# Reading a nanobody interface on a DUF2087 protein

The target is a DUF2087 domain-containing protein from Cohnella, and the sequence used here may be just one domain of it.

Target sequence: MNKFEERFPVTDRERSDLIQRFFPKGPDGPLSHIPKKEKRKLVVLRHLADTFEPGKRYTEKEVNEALKARFEDHATLRRNLIDYRFMDREPNGSHYWLRTTDAAERGEPERG

The binder is a nanobody (VHH), with binding loops called CDR1, CDR2 and CDR3.

Starting nanobody sequence: EVQLVESGGGLVQAGGSLRLSCVASGIILSTRSIAWYRQPPGNERDWVATIKGSLLFYADSVKGRFTVSRDNAKNTLYLQMNSLEPEDTATYYCWDYKYNIWGQGTLVTVSS

Backbone model:
């Protein structure tokens, strides 16, 4: 759970209900629309992020193809996945990967 | 290798019940998104239900009548089908999202 999700705790029942609402053809099918409310958007983004493999690096084209299967405006989904810290990328956009809860700490530990 | 094997199909009268099983090998079901789909005669394959971790999802057409459960010790997924209707007649498949692997299916026929 990342820092954005910590602000909006969600029960398993709430998560399931939201996913069914926004994925009416099943949780592995198309997204109906991007939620406006942040709590709902985070649930949708986490669900989409979980379809990517931890530790695997993707090209932008590979990410786009995966997201196009879910929603026509895949560029907005891809941007949101980065902005809400579900995924990370190289500054030049060449490769993308899932953020893990502890992987982001490999950089510059100020305390220690 | 990953395998999914469905069983439990048969002929049942409308209003009756059946319990389908999907036995998995080569994967641990408790960590997976596993779904039930069905293909009515002469029609496309339709989503029925999904279990993903502790989350449960159902298509509107079966909600309240079908229940998905998992026995982790037996590595088996179940679909309990109650109040069966002739429209439920189909070959039922289980499906693993990650490997895109289908079982061979089990036929359910609901007579009027």

The site on the target spans a helical stretch from Asp12 to Gln20, a loop from Phe23 to Asp28, and His47 in another helix. Residues are numbered sequentially along each chain, not by an antibody scheme.

Every structure and binding outcome here is computed, and nothing has been measured. Each round changes the best design so far, called the reference, and is judged against it. Changes carry forward only when they produce a new reference.

## CDR1 and the target loop

Binder Ser33 starts out hydrogen bonded to target Asp28. If we introduce Ser33 to Tyr, should we expect the binder to improve?

Yes, improvement is expected, and this becomes the reference. Tyr33 lies against target Pro27 and Asp28 and hydrogen bonds to the Asp28 backbone. Elsewhere, binder Tyr37 gains a hydrogen bond to Asp28, while binder Lys52 gains one to target His47 and a salt bridge with target Asp50. The ring probably covers loop surface that serine cannot reach.

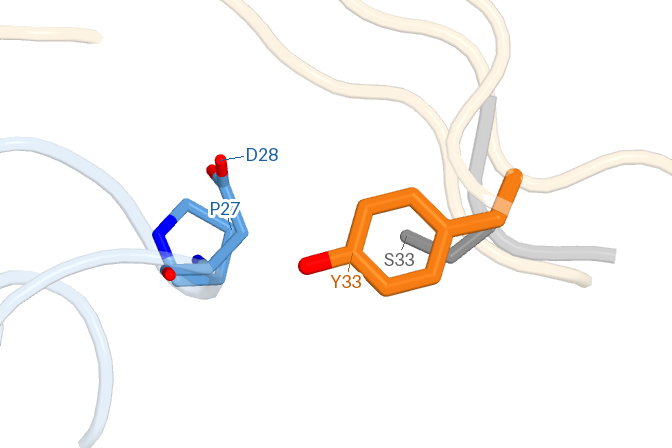
Ser33 to Tyr beside target Pro27 and Asp28, with the old side chain in gray, the new one in orange and target residues in blue. Here and below, any dashes link polar atoms that lie close in one sampled model; the text counts only contacts that most of the models share.

## CDR2 and its neighbors along the target helix

Binder Phe57 rests against target Ser16, Ile19, Gln20 and Pro27, bridging helix and loop. If Phe57 to Ile is adopted, is it worth keeping?

No, predicted binding declines sharply, and the nanobody has no reliable placement on the target. Isoleucine is hydrophobic but shorter, so it may fail to span a gap that the ring fills in this reference.

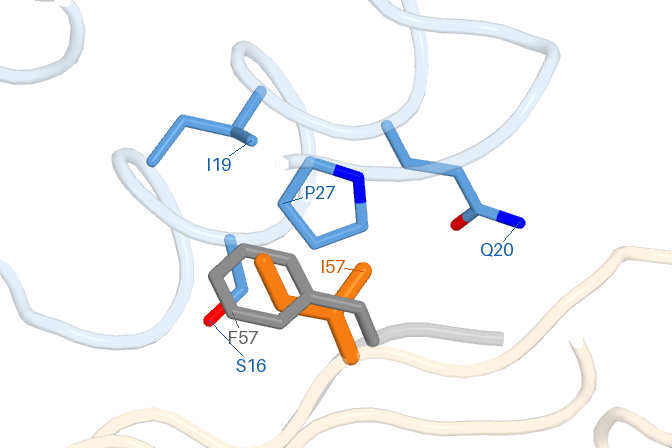
Phe57 to Ile, with target Ser16, Ile19, Gln20 and Pro27.

Besides Phe57 on that helix and loop patch, consider binder Tyr97, which only grazes target Asp28 and Thr51. Is there any binding penalty from Phe57 to Tyr together with Tyr97 to Trp?

Yes, a large predicted penalty. The complex is too uncertain to read contacts from. Both changes keep an aromatic ring while adding bulk, but this round cannot separate their effects.

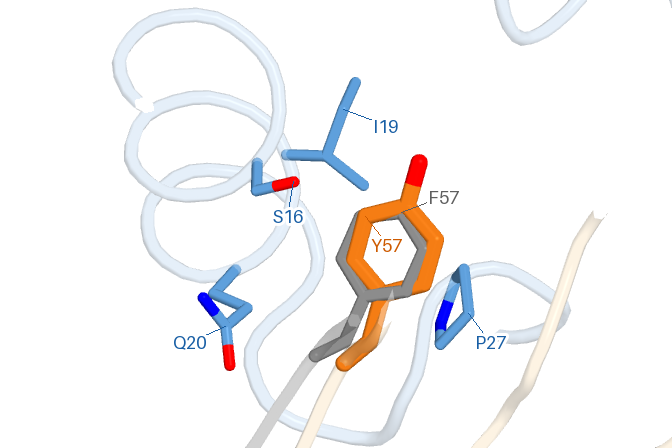
Phe57 to Tyr, with target Ser16, Ile19, Gln20 and Pro27.

On either side of Phe57, binder Leu56 and Tyr58 make backbone hydrogen bonds to target Ser16 and Gln20, respectively. What would you expect from Leu56 to Arg, Phe57 to His and Tyr58 to Ile?

Expect much weaker binding, with no dependable binding position in the model. Backbone bonds can survive a side-chain swap, but replacing three consecutive residues may disturb the strand that presents them.

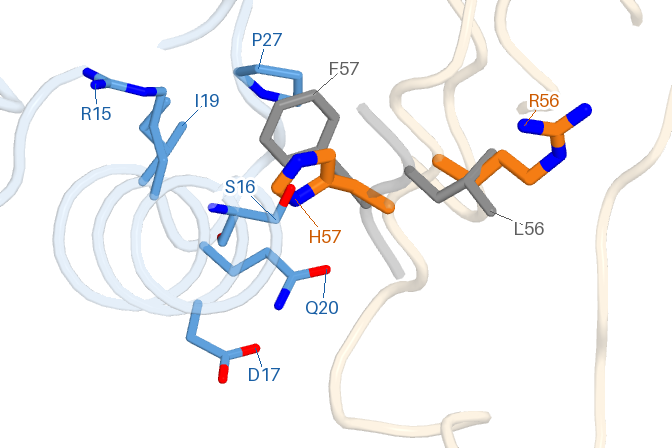
Phe57 to His and Leu56 to Arg, laid onto the earlier design's pose, with target Arg15, Ser16, Asp17, Ile19, Gln20 and Pro27.

Binder Leu55 nestles against target Asp12 and Arg15, while Tyr33 covers the loop and Phe57 the patch between. If we introduce Tyr33 to Lys, Leu55 to Tyr and Phe57 to Leu, should we expect improvement?

No, expect a steep decline. Lysine could in principle pair with target Asp28, but no credible complex emerges to show it. Three packing residues change at once, so none can be singled out.

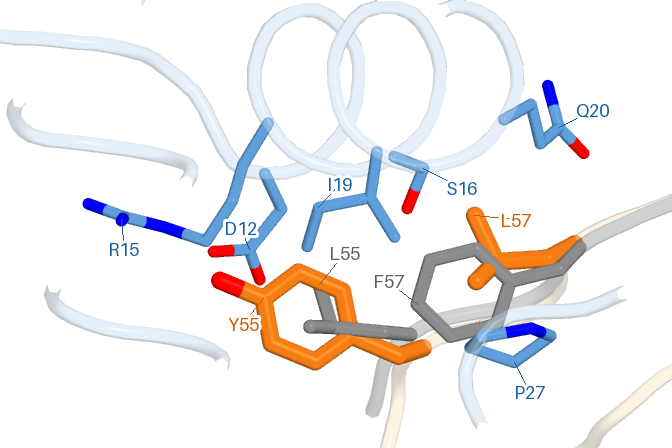
Phe57 to Leu and Leu55 to Tyr, laid onto the earlier design's pose, with target Asp12, Arg15, Ser16, Ile19, Gln20 and Pro27.

Return to binder Leu56 and Tyr58, whose backbones hold target Ser16 and Gln20. Are Leu56 to Gln and Tyr58 to Phe worth keeping?

No, modelled binding declines with them. Phe58 keeps the backbone bond to Gln20, but Gln56 merely brushes Ser16 and Gln20. Binder Tyr33 and Tyr37 also lose their hydrogen bonds to target Asp28, which suggests that a small shift at the helix spreads to the loop.

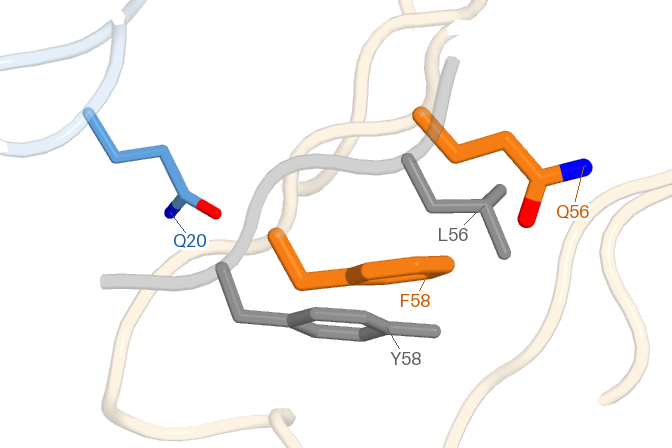
Leu56 to Gln and Tyr58 to Phe, with target Gln20.

Binder Ser54 hydrogen bonds to target Asp12, across the site from Tyr33 on Pro27 and Asp28. Is there any penalty from Tyr33 to Ile with Ser54 to Tyr?

Yes, a heavy one is predicted, and the binder's placement becomes uncertain. Isoleucine has no side-chain hydrogen bond to offer, and tyrosine may be too long to stand in for serine. Either could contribute.

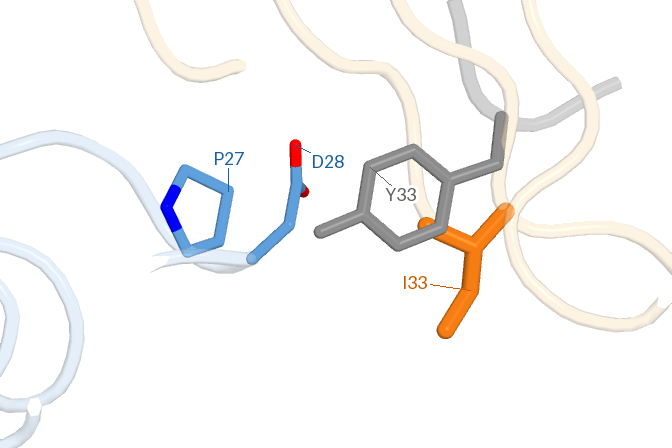
Tyr33 to Ile, with target Pro27 and Asp28.

Take again binder Tyr33 on the loop, Leu55 on target Asp12 and Arg15, and Phe57 between them. What would you expect from Tyr33 to His, Leu55 to Gly and Phe57 to Leu?

Expect far weaker binding, most likely, with no trustworthy arrangement of the two proteins. All three side chains shrink, and glycine also makes the backbone more flexible, so lost packing is a plausible cause.

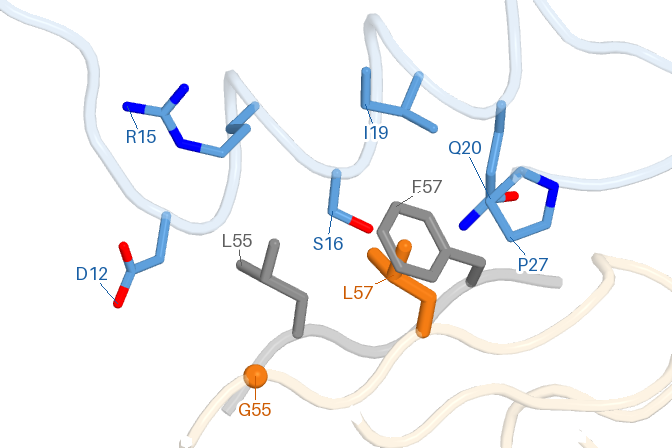
Phe57 to Leu and Leu55 to Gly, with target Asp12, Arg15, Ser16, Ile19, Gln20 and Pro27.

Binder Ser54 bonds to target Asp12, Phe57 covers Ile19 and its neighbors, and Tyr97 skims Asp28 and Thr51. Should we expect Ser54 to His, Phe57 to Glu and Tyr97 to Ser to improve the binder?

No, expect a large decline. The model settles on no convincing complex. Burying a charged glutamate against target Ile19 and Pro27 would be costly, though the other changes may share the blame.

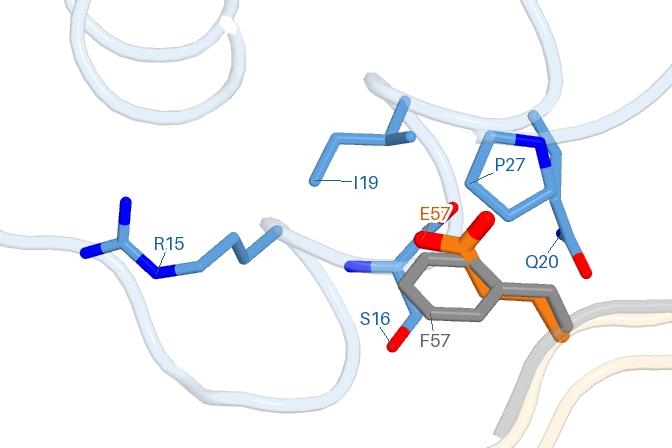
Phe57 to Glu, laid onto the earlier design's pose, with target Arg15, Ser16, Ile19, Gln20 and Pro27.

Binder Thr50 sits against target Pro27, while Ser54 and Leu55 meet the helix at Asp12 and Arg15. Are Thr50 to Gly, Ser54 to Phe and Leu55 to Ile worth adopting?

No, computed binding falls a long way, and the docking is unresolved. Glycine removes a side chain from beside Pro27, and phenylalanine cannot hydrogen bond to Asp12 as serine does, so both ends of the interface may suffer.

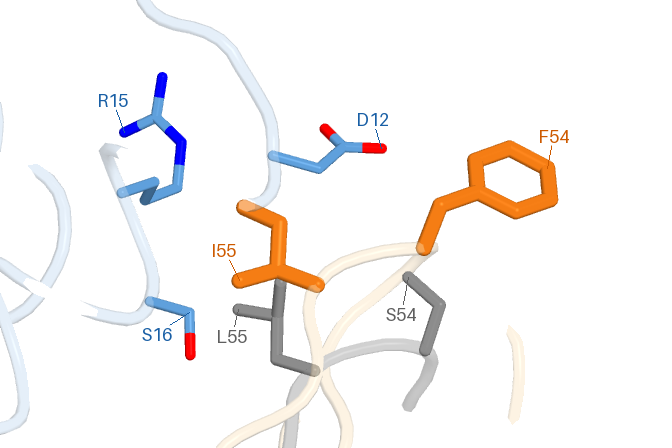
Leu55 to Ile and Ser54 to Phe, with target Asp12, Arg15 and Ser16.

Now only a hydroxyl is added to the binder ring that touches target Ser16, Ile19, Gln20 and Pro27. Is there any penalty from Phe57 to Tyr alone?

Yes, a penalty is predicted, though milder than when Tyr97 to Trp accompanies it. Tyr57 touches the same residues, but binder Lys52 loses its hydrogen bond to target His47 and its salt bridge with Asp50. The hydroxyl may nudge that neighboring region out of place.

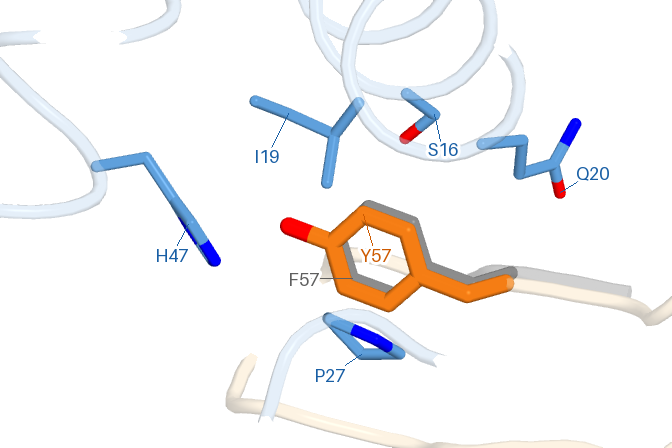
Phe57 to Tyr, with target Ser16, Ile19, Gln20, Pro27 and His47.

Binder Ser54 and Leu55 share target Asp12, and Leu55 also reaches Arg15. What would you expect from Ser54 to Asn and Leu55 to Trp?

Expect weaker binding, probably, and a complex too doubtful to assign contacts. Asparagine can still donate a hydrogen bond, but both replacements are larger and may crowd this end of the helix.

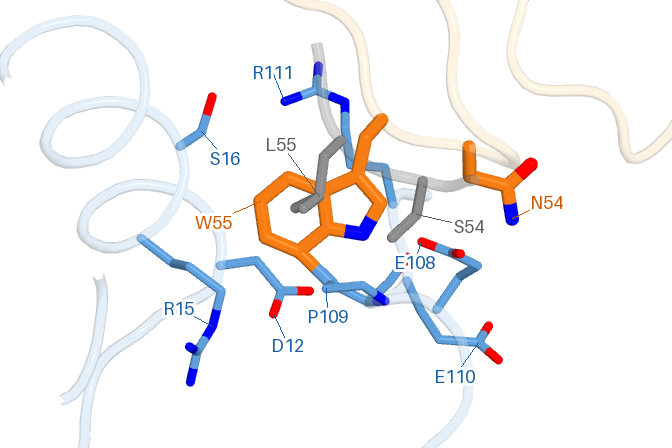
Leu55 to Trp and Ser54 to Asn, with target Asp12, Arg15, Ser16 and Glu108 through Arg111.

Binder Tyr58 holds target Gln20 through a backbone hydrogen bond. If we introduce Tyr58 to Phe by itself, should we expect improvement?

No, expect no meaningful change, so the reference stays. The backbone bond survives, although binder Lys52 loses its hydrogen bond to target His47. The Tyr58 hydroxyl appears dispensable, which points to Leu56 to Gln as the likelier cause of the earlier paired decline.

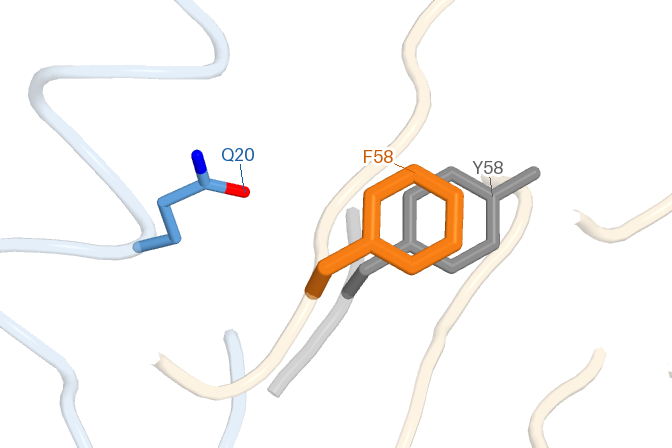
Tyr58 to Phe, with target Gln20.

## CDR3 and target Asp28

Binder Tyr97 makes only glancing contact with target Asp28 and Thr51, and Tyr99 has no consistent contact with the target. Are Tyr97 to Arg and Tyr99 to Leu worth keeping?

Yes, predicted binding improves, and both join Tyr33 in the new reference. Arg97 forms a salt bridge with Asp28, while Leu99 still makes no lasting contact. Binder Tyr33 trades its bond to the Asp28 backbone for another hydrogen bond to that residue. The hydrogen bonds from binder Tyr37 to Asp28 and from Lys52 to target His47 disappear. The new charge pair is the likely benefit, but neither change is tried alone.

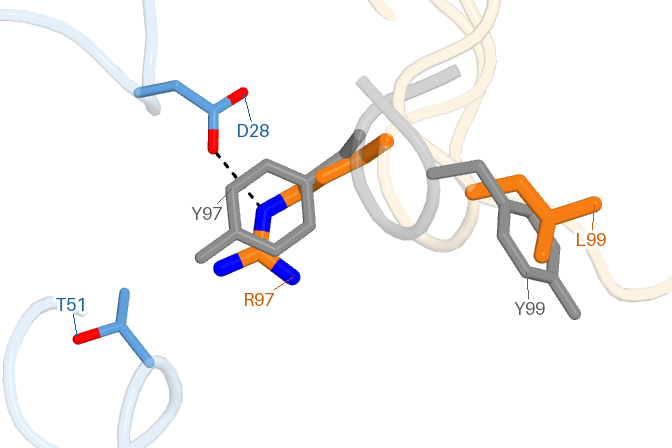
Tyr97 to Arg and Tyr99 to Leu, with target Asp28 and Thr51.

## CDR2 between the helices and the loop

In this reference, binder Phe57 still contacts target Ser16, Ile19, Gln20 and Pro27. With Arg97 and Leu99 present, is there any penalty from Phe57 to Ile?

Yes, there is a predicted penalty, though this time the complex can be read. Ile57 keeps the helix contacts but lets go of Pro27, which may explain the decline. New hydrogen bonds from binder Asp60 and Lys63 to target Gln20 apparently do not compensate.

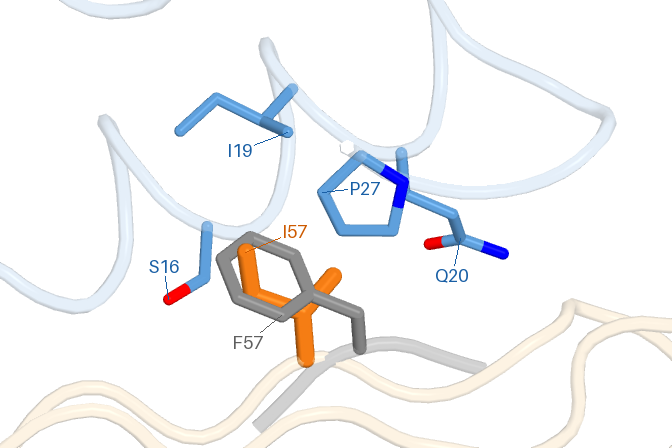
Phe57 to Ile, with target Ser16, Ile19, Gln20 and Pro27.

Binder Lys52 now only skims target His47 and Asp50, while Phe57 covers the Ile19 patch and the Tyr58 backbone bonds to Gln20. What would you expect from Lys52 to Gln, Phe57 to Asn and Tyr58 to Lys?

Expect much weaker binding, with no clear position for the nanobody. Small, polar asparagine seems a poor match for Ile19 and Pro27, although its effect is not isolated.

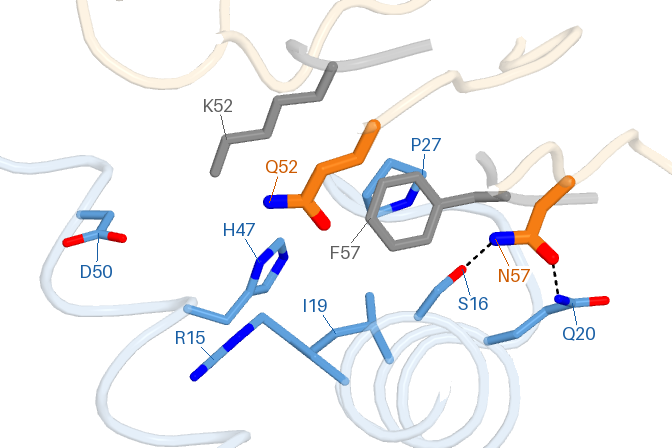
Phe57 to Asn and Lys52 to Gln, with target Arg15, Ser16, Ile19, Gln20, Pro27, His47 and Asp50.

Binder Tyr33 leans on target Asp28 and hydrogen bonds to it, Lys52 grazes His47 and Asp50, and Phe57 bridges helix and loop. If we introduce Tyr33 to Thr, Lys52 to Leu and Phe57 to Ile, should we expect improvement?

Yes, a large improvement is expected, and all three enter the reference. Thr33 has no regular target contact, Leu52 lightly touches target Ile19 and His47, and Ile57 lies against Ser16, Ile19 and Gln20. Binder Trp47 gains contact with Gln20, while Tyr58 loses its backbone bond there.

These contacts do not fully explain so large a gain. Perhaps the smaller side chains let the nanobody reseat, with leucine suiting Ile19 better than lysine does. Since Ile57 alone fares worse in both earlier references, the credit belongs to the combination.

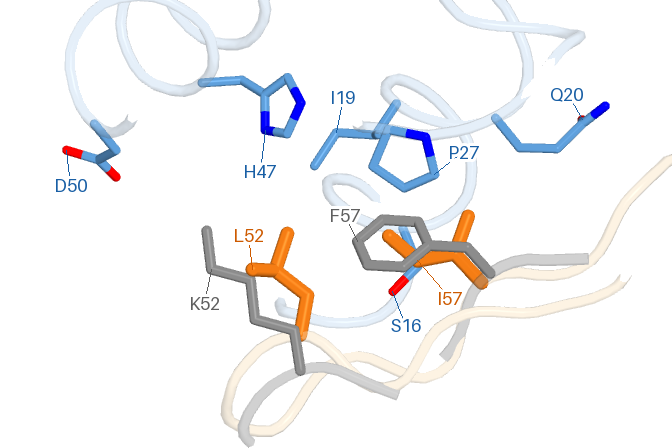
Phe57 to Ile and Lys52 to Leu, with target Ser16, Ile19, Gln20, Pro27, His47 and Asp50.

## The interface as a whole

That design is the best overall, with a confidently modelled interface and far better predicted binding than the start. Its net changes are Ser33 to Thr, Lys52 to Leu, Phe57 to Ile, Tyr97 to Arg and Tyr99 to Leu.

Final nanobody sequence: EVQLVESGGGLVQAGGSLRLSCVASGIILSTRTIAWYRQPPGNERDWVATILGSLLIYADSVKGRFTVSRDNAKNTLYLQMNSLEPEDTATYYCWDRKLNIWGQGTLVTVSS

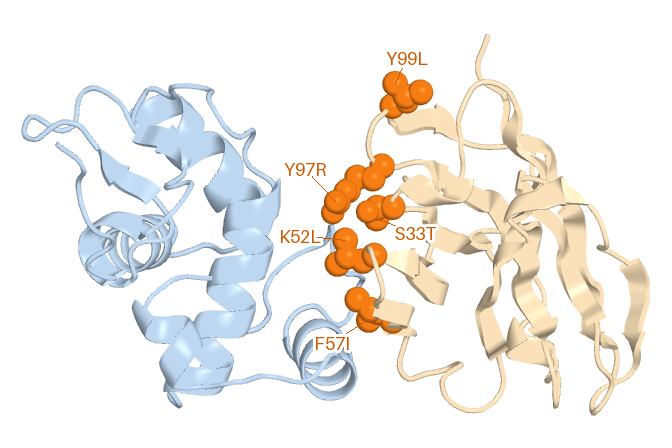
The final complex, with the target in pale blue, the binder in pale orange and side chains that differ from the start as orange spheres.

On the target loop, the predictions favor broad packing and a charge partner. Binder Trp47, a framework residue, covers target Gln20 and Pro24 through Pro27, and binder Thr50 also meets Pro27. Target Asp28 is flanked by binder Trp95 and the positively charged Arg97.

Along the target helix, they favor a small hydrogen-bond donor, binder Ser54, at Asp12, and Leu55 against Asp12 and Arg15. The patch formed by target Ser16, Ile19 and Gln20 suits a hydrophobic side chain at binder position 57. That is phenylalanine when positions 33 and 52 hold tyrosine and lysine, and isoleucine works when they hold threonine and leucine.

The predictions argue against polar or charged groups at binder position 57, larger residues at 54, and replacing Leu55 or Leu56, although most of that evidence comes from combined changes. They also caution against judging one position in isolation, since a side chain that fits poorly beside one set of neighbors can belong to the best design beside another.